# Changing a nanobody against a PqqD family protein

The target was a PqqD family protein from Sphingobacteriaceae, or possibly one domain of it. Its site combined a largely helical surface with an adjoining strand edge.

Target sequence: MLNITSKIIRNSDKFLSSSLGNEIVMMNTTNGTYIGLNEVSSNIWNYLENERTVGEIIDLLLNDYDVSRENCEPQTVECLEKMEKQGIIVVL

Starting nanobody: EVQLQASGGGLVQAGGSLRLSCAASGRTFLLGAMAWFRQAPGKEREFVTAIYSSGGSTSYTDSVKGRFTISRDNAKNTVYLEMNSLKPEDTAVYYCATDLIYILRRKPREEDMDYWGQGTQVTVSS

Backbone model:
């Protein structure tokens, strides 16, 4: 389970990505499947151009969106856990 | 927690119309695609349609194209399914579902969805 101090990086070796409007489309080069990121998840991917902690990601989202911490934090953790399960990100 | 409430089902004659609603509540900040699946008696649940969060892009299974229209009201976190020209083969329990990220496939699969509603019955009489 991720916590606020967990460090996150992109798993750049396994995905080809491209922008489609405000969203990112990624292809897993190993199995040929495609993953789309919605607008908010795409911003998370963009924040991860550099290594970030979960806490930093949440703080960036709270700065960029009109959302309460109560709503933002738990769902961001769920999203990051799904991204990790799909191999999109790596937890250090 | 995300809760999905599907409603609007009922009995209708062939050729008729229905409008289904799926309202999302709880922690909805990162929800992606909203999709409708349906399950006819004795069959596996199948994809019907989806609307994606950005740009309003939509996808439809072939058997409903031109008859069904999906739309989204982001202010209400609600998705609508307008069903026109209904046929007896459209009879099923209709489920709405959503995800945190979406898996782009030609035909979205039910295992890709993170949250499900309880379903609403649509019955089309001949």

Numbering runs sequentially along each chain, not by an antibody scheme. The binder's CDR1 loop lay against a hydrophobic patch around target Val40, CDR2 reached Glu23, and CDR3 spanned the strand at Gly36 and the helix bearing Lys82. All structures were predicted, and the binding outcomes were computed from them, not measured.

Variant 1. G55F put an aromatic ring on CDR2, where Gly55 had no consistent target contact. The change was predicted to weaken binding. No reliable bound arrangement emerged, so contacts could not explain the loss.

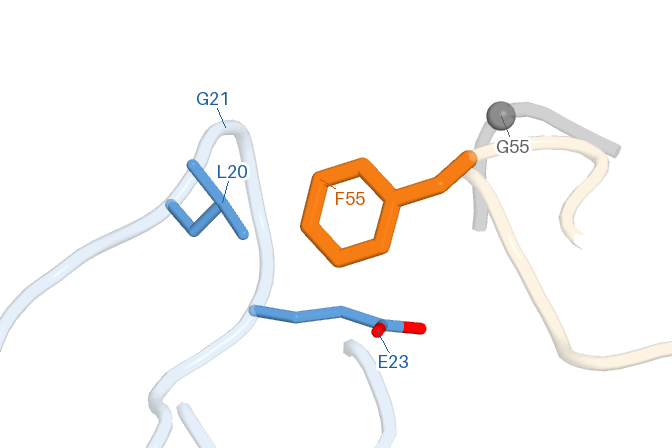
G55F with target Leu20, Gly21 and Glu23, showing the old side chain in gray, the new in orange and target residues in blue. Here and below, any dashes link polar atoms that lie close in one sampled model; the text follows the consensus of the predictions, so the two can differ.

Variant 2. T28H replaced Thr28 of CDR1, which only grazed target Gln75. Predicted binding weakened, and the nanobody could not be placed with confidence. The small, branched threonine may have mattered more for loop shape than for direct contact.

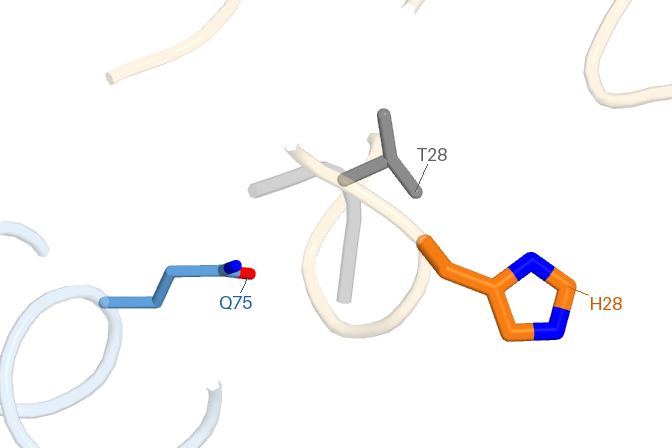
T28H with target Gln75.

Variant 3. F29L removed the ring of binder Phe29, which rested against target Val40, Tyr65, Val67 and Cys72 while its backbone hydrogen-bonded to Gln75. This was predicted to weaken binding. The resulting complex was uncertain, but leucine plausibly filled the hydrophobic pocket less completely.

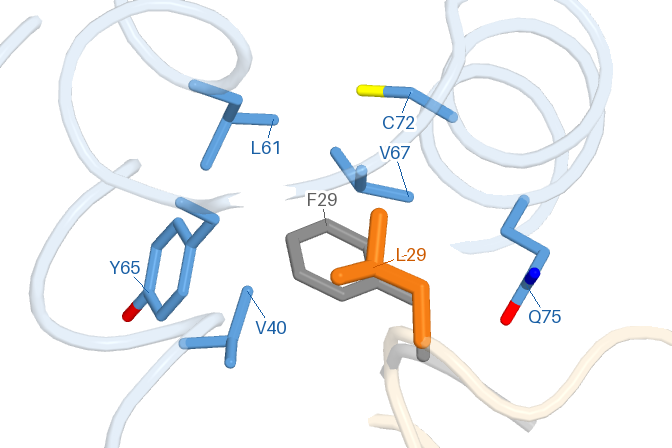
F29L with target Val40, Leu61, Tyr65, Val67 and Cys72.

Variant 4. F29Y added a hydroxyl to the same ring, amid target Val40, Tyr65, Val67 and Cys72. Binding was predicted to weaken, with no dependable placement of the binder. Burying a polar group in so oily a pocket was probably costly.

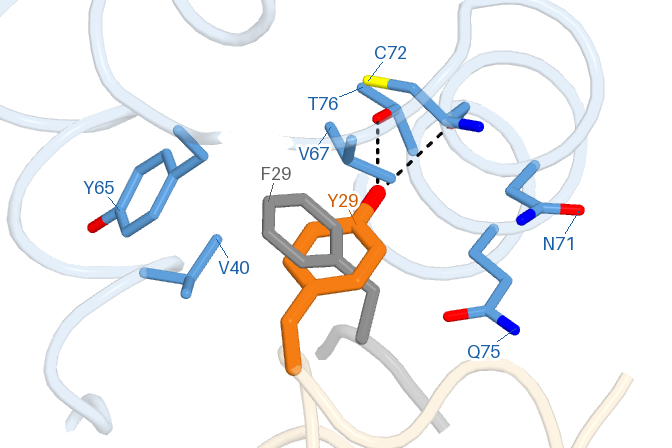
F29Y with target Val40, Tyr65, Val67 and Cys72.

Variant 5. R27N shortened Arg27 of CDR1, which lay against target Pro74 and hydrogen-bonded through its backbone to Gln75. The change was predicted to strengthen binding greatly, making this the best design so far. Asn27 kept that bond, touched target Asn71 and Gln75, and added a hydrogen bond to the Asn71 backbone. Binder Leu30 and Ile101 also gained contacts with target Ser41 and Ile35, respectively. The short amide probably anchored the loop more precisely than the flexible arginine.

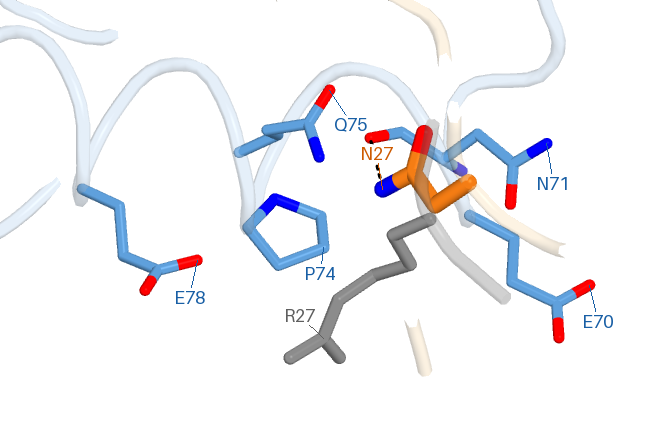
R27N with target Asn71, Pro74 and Gln75.

Variant 6. With R27N carried forward, L100Q put an amide in place of CDR3's Leu100, which leaned on target Gln75 and Glu78. Predicted binding weakened sharply, leaving no trustworthy complex. Polar residues still have nonpolar carbon stems, and leucine likely covered these better than glutamine could.

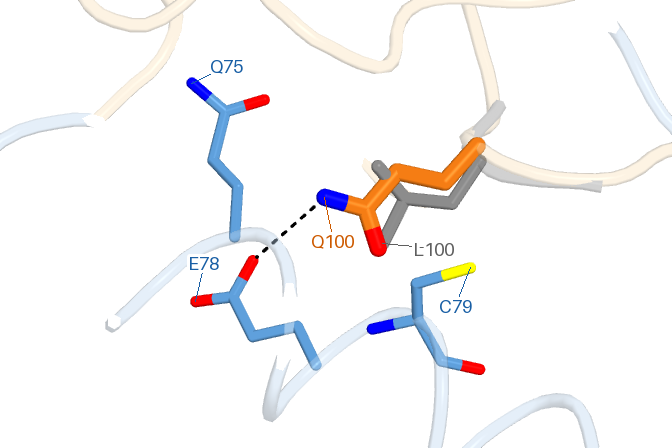
L100Q with target Gln75, Glu78 and Cys79.

Variant 7. G55F was made in the R27N design, where binder Gly55 still lacked a steady partner. It was predicted to strengthen binding and was kept. Phe55 met target Leu20, a natural hydrophobic pairing, and binder Tyr102 gained contact with target Asn38. Only R27N distinguished this from variant 1, suggesting that the ring helped once CDR1 was better anchored.

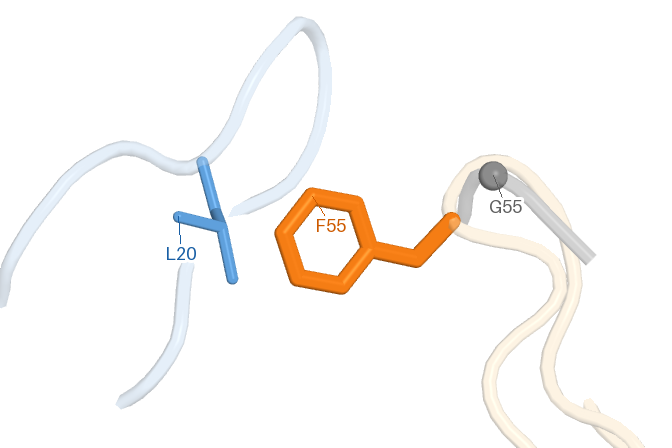
G55F with target Leu20.

Variant 8. In the R27N/G55F design, I101L moved the branch point of CDR3's Ile101, which touched target Ile35, Leu37, Lys82 and Met83 and made a backbone hydrogen bond to Lys82. The swap was predicted to weaken binding. Leucine kept all these contacts and added target Ile88, although binder Tyr102 lost target Asn38. Its different shape may have nudged the neighboring residue out of place.

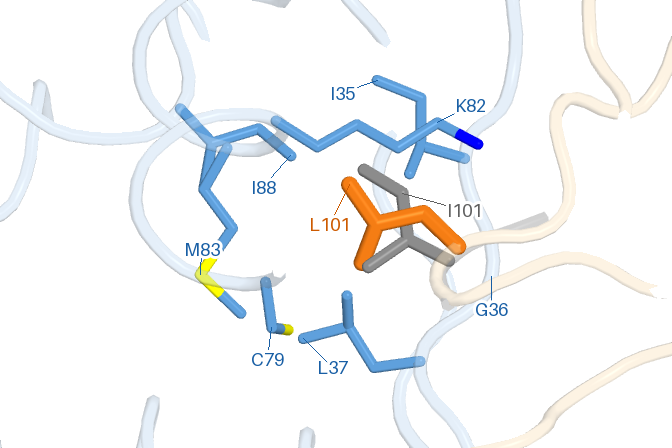
I101L with target Ile35, Leu37, Lys82, Met83 and Ile88.

Variant 9. I103E introduced a negative charge at Ile103 of CDR3, which rested on target Gln86. A large weakening of binding was predicted, and the binder's position became uncertain. Even with target Lys82 nearby, the carboxylate may have been stripped of water without adequate compensation.

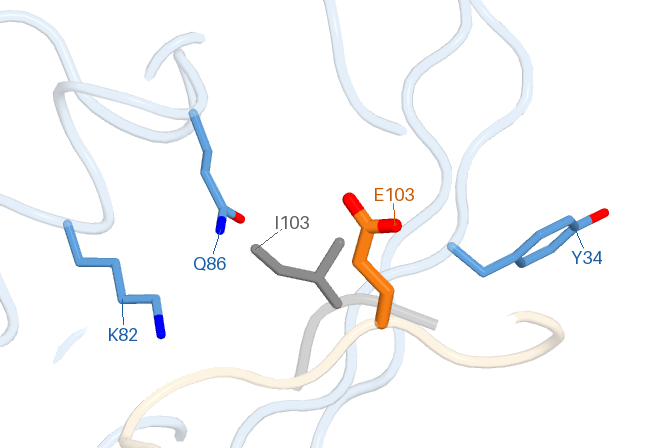
I103E with target Tyr34, Lys82 and Gln86.

Variant 10. I101Y enlarged binder Ile101, seated among target Ile35, Leu37, Lys82 and Met83. This was predicted to weaken binding greatly. Tyrosine reached target Ile88 and hydrogen-bonded to the Lys82 backbone, but lost Met83. Binder Leu30 parted from target Ser41 and Thr76, and binder Tyr102 from Asn38. The bulky ring probably pushed other parts of the interface apart.

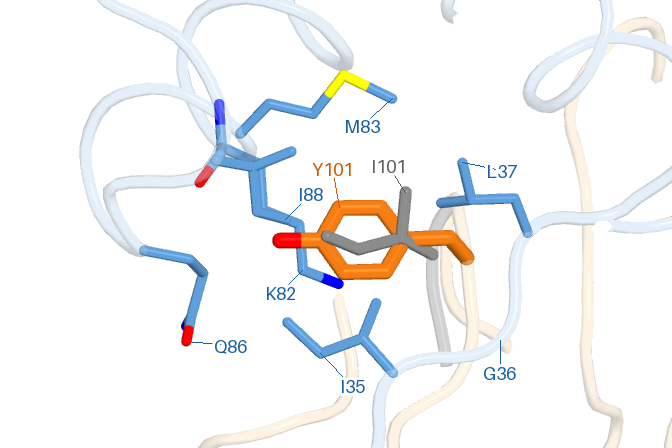
I101Y with target Ile35, Leu37, Lys82, Met83 and Ile88.

Variant 11. T28Q lengthened binder Thr28, which had only marginal contact with target Gln75. Binding was predicted to weaken substantially, and no convincing complex formed. As with histidine, the loss hinted that threonine supported the conformation of CDR1.

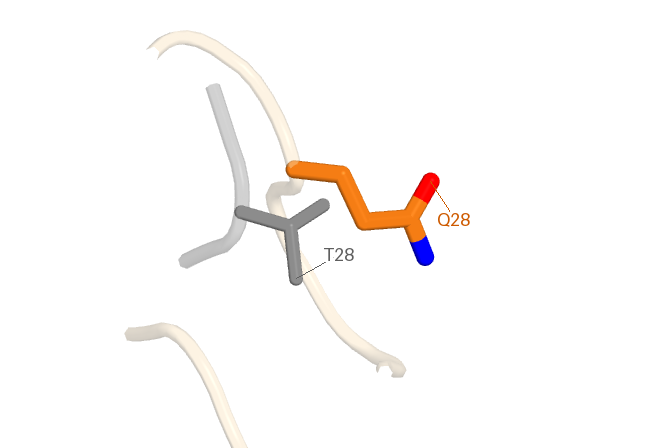
T28Q, with no target residue near enough to draw.

Variant 12. F29Y was made in the R27N/G55F design, whose Phe29 touched target Leu61 as well as Val40, Tyr65, Val67 and Cys72. The prediction was for much weaker binding, without a reliable placement. The pocket appeared to disfavor the hydroxyl in either background.

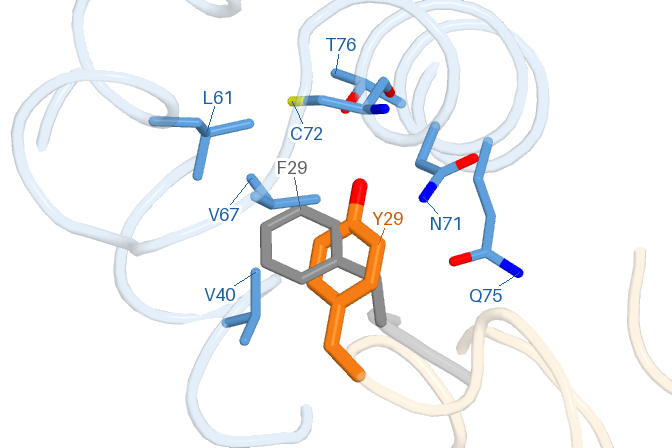
F29Y with target Val40, Leu61, Val67 and Cys72.

Variant 13. F55Y added a hydroxyl to binder Phe55, which lay on target Leu20. Predicted binding was essentially unchanged, and phenylalanine stayed. Tyrosine touched target Gly21 instead, while binder Ser54 and Tyr102 lost their packing against target Glu23 and Asn38, respectively. This spot seemed roomy enough for either ring.

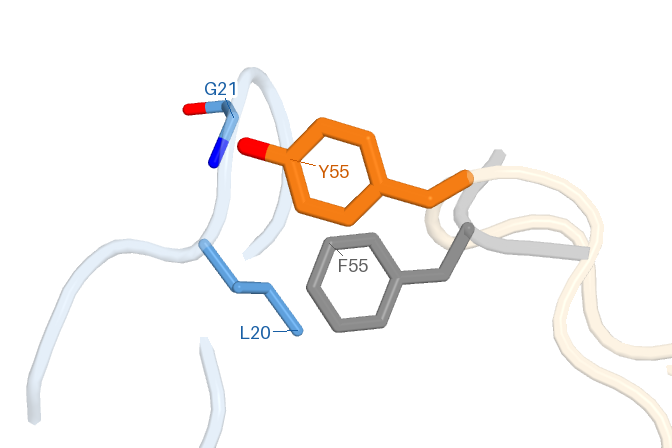
F55Y with target Leu20 and Gly21.

Variant 14. M113F replaced Met113 of CDR3, which had no persistent target contact. Predicted to strengthen binding, it joined the best design so far. Phe113 had no steady target partner either. Binder Ile103 gained contact with target Lys82, binder Leu104 took over from Ile101 against target Ile35, and binder Leu31 lost a backbone hydrogen bond to target Asn38. The benefit was probably indirect, perhaps from the ring bracing CDR3.

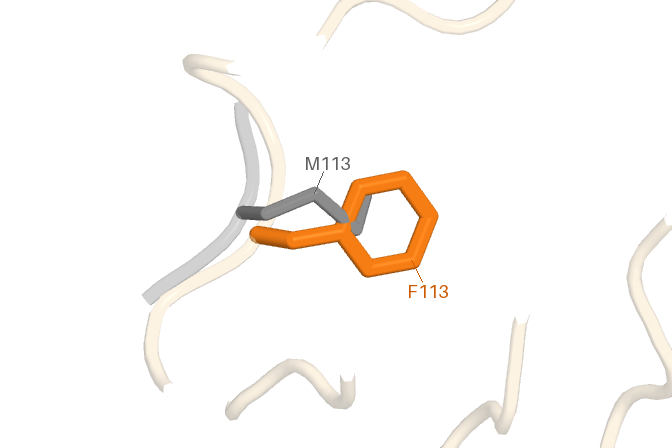
M113F, with no target residue near enough to draw.

Variant 15. I101L was made in the R27N/G55F/M113F design, where Ile101 touched target Leu37, Lys82 and Met83. Predicted binding weakened. Leucine traded target Leu37 for Ile35, and binder Leu100 lost contact with target Cys79. Isoleucine's shape again seemed to seat its neighbors better.

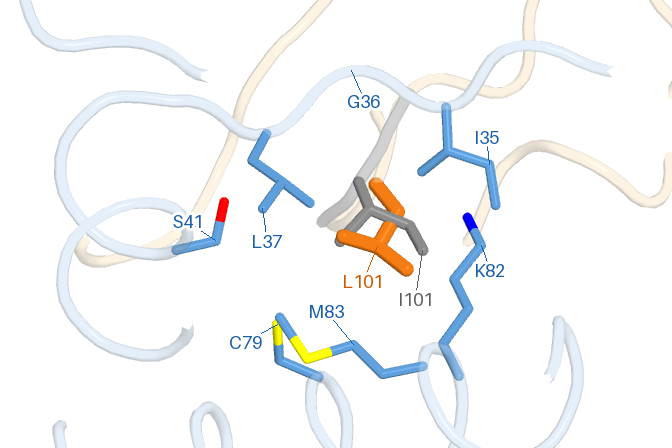
I101L with target Ile35, Leu37, Cys79, Lys82 and Met83.

Variant 16. Y102D replaced CDR3's Tyr102, which lay against target Glu23, Gly36 and Asn38, hydrogen-bonded to Glu23, and paired backbones with Gly36. The change was predicted to weaken binding. Aspartate held only the Gly36 interactions. Binder Asp99 gained a salt bridge to target Lys82 and binder Leu31 regained its bond to Asn38, but binder Leu30 and Ile101 lost contacts. A short acid likely could not replace the ring's packing and may have been repelled by Glu23.

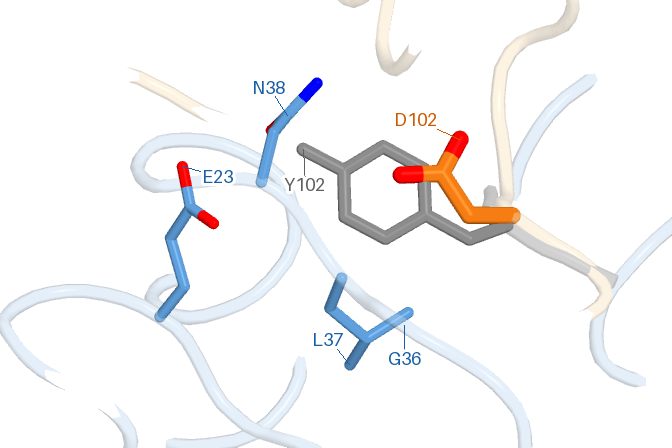
Y102D with target Glu23, Gly36, Leu37 and Asn38.

The best design overall was variant 14, R27N/G55F/M113F. It had a confidently modelled interface and was predicted to bind far more strongly than the starting nanobody.

Final sequence: EVQLQASGGGLVQAGGSLRLSCAASGNTFLLGAMAWFRQAPGKEREFVTAIYSSFGSTSYTDSVKGRFTISRDNAKNTVYLEMNSLKPEDTAVYYCATDLIYILRRKPREEDFDYWGQGTQVTVSS

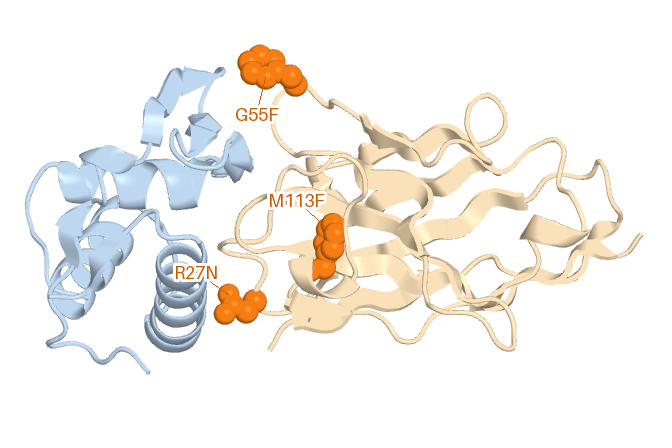
The final complex, with the target pale blue, the binder pale orange and side chains that differ from the start as orange spheres.

For this target, the predictions favored a CDR1 with a short amide at position 27 to reach the target's Asn71 backbone, threonine at 28, and phenylalanine at 29 to fill the pocket around target Val40. Binder Leu30 shared that surface but was never varied. In CDR2, an aromatic residue at 55 near target Leu20 helped, though only with Asn27 present.

In CDR3, the predictions favored aliphatic side chains at 100 and 103 against the target helix, isoleucine at 101 beside target Leu37 and Met83, tyrosine at 102 facing target Glu23, and phenylalanine at 113 as likely indirect support. Backbone pairing with target Tyr34 and Gly36 and the binder's untested polar links, Asp114 to target Lys82 and Tyr115 to target Glu78, rounded out the interface. The predictions argued against histidine or glutamine at binder position 28, a smaller or hydroxylated residue at 29, altered branching or extra bulk at 101, an amide at 100, and acids at 102 or 103.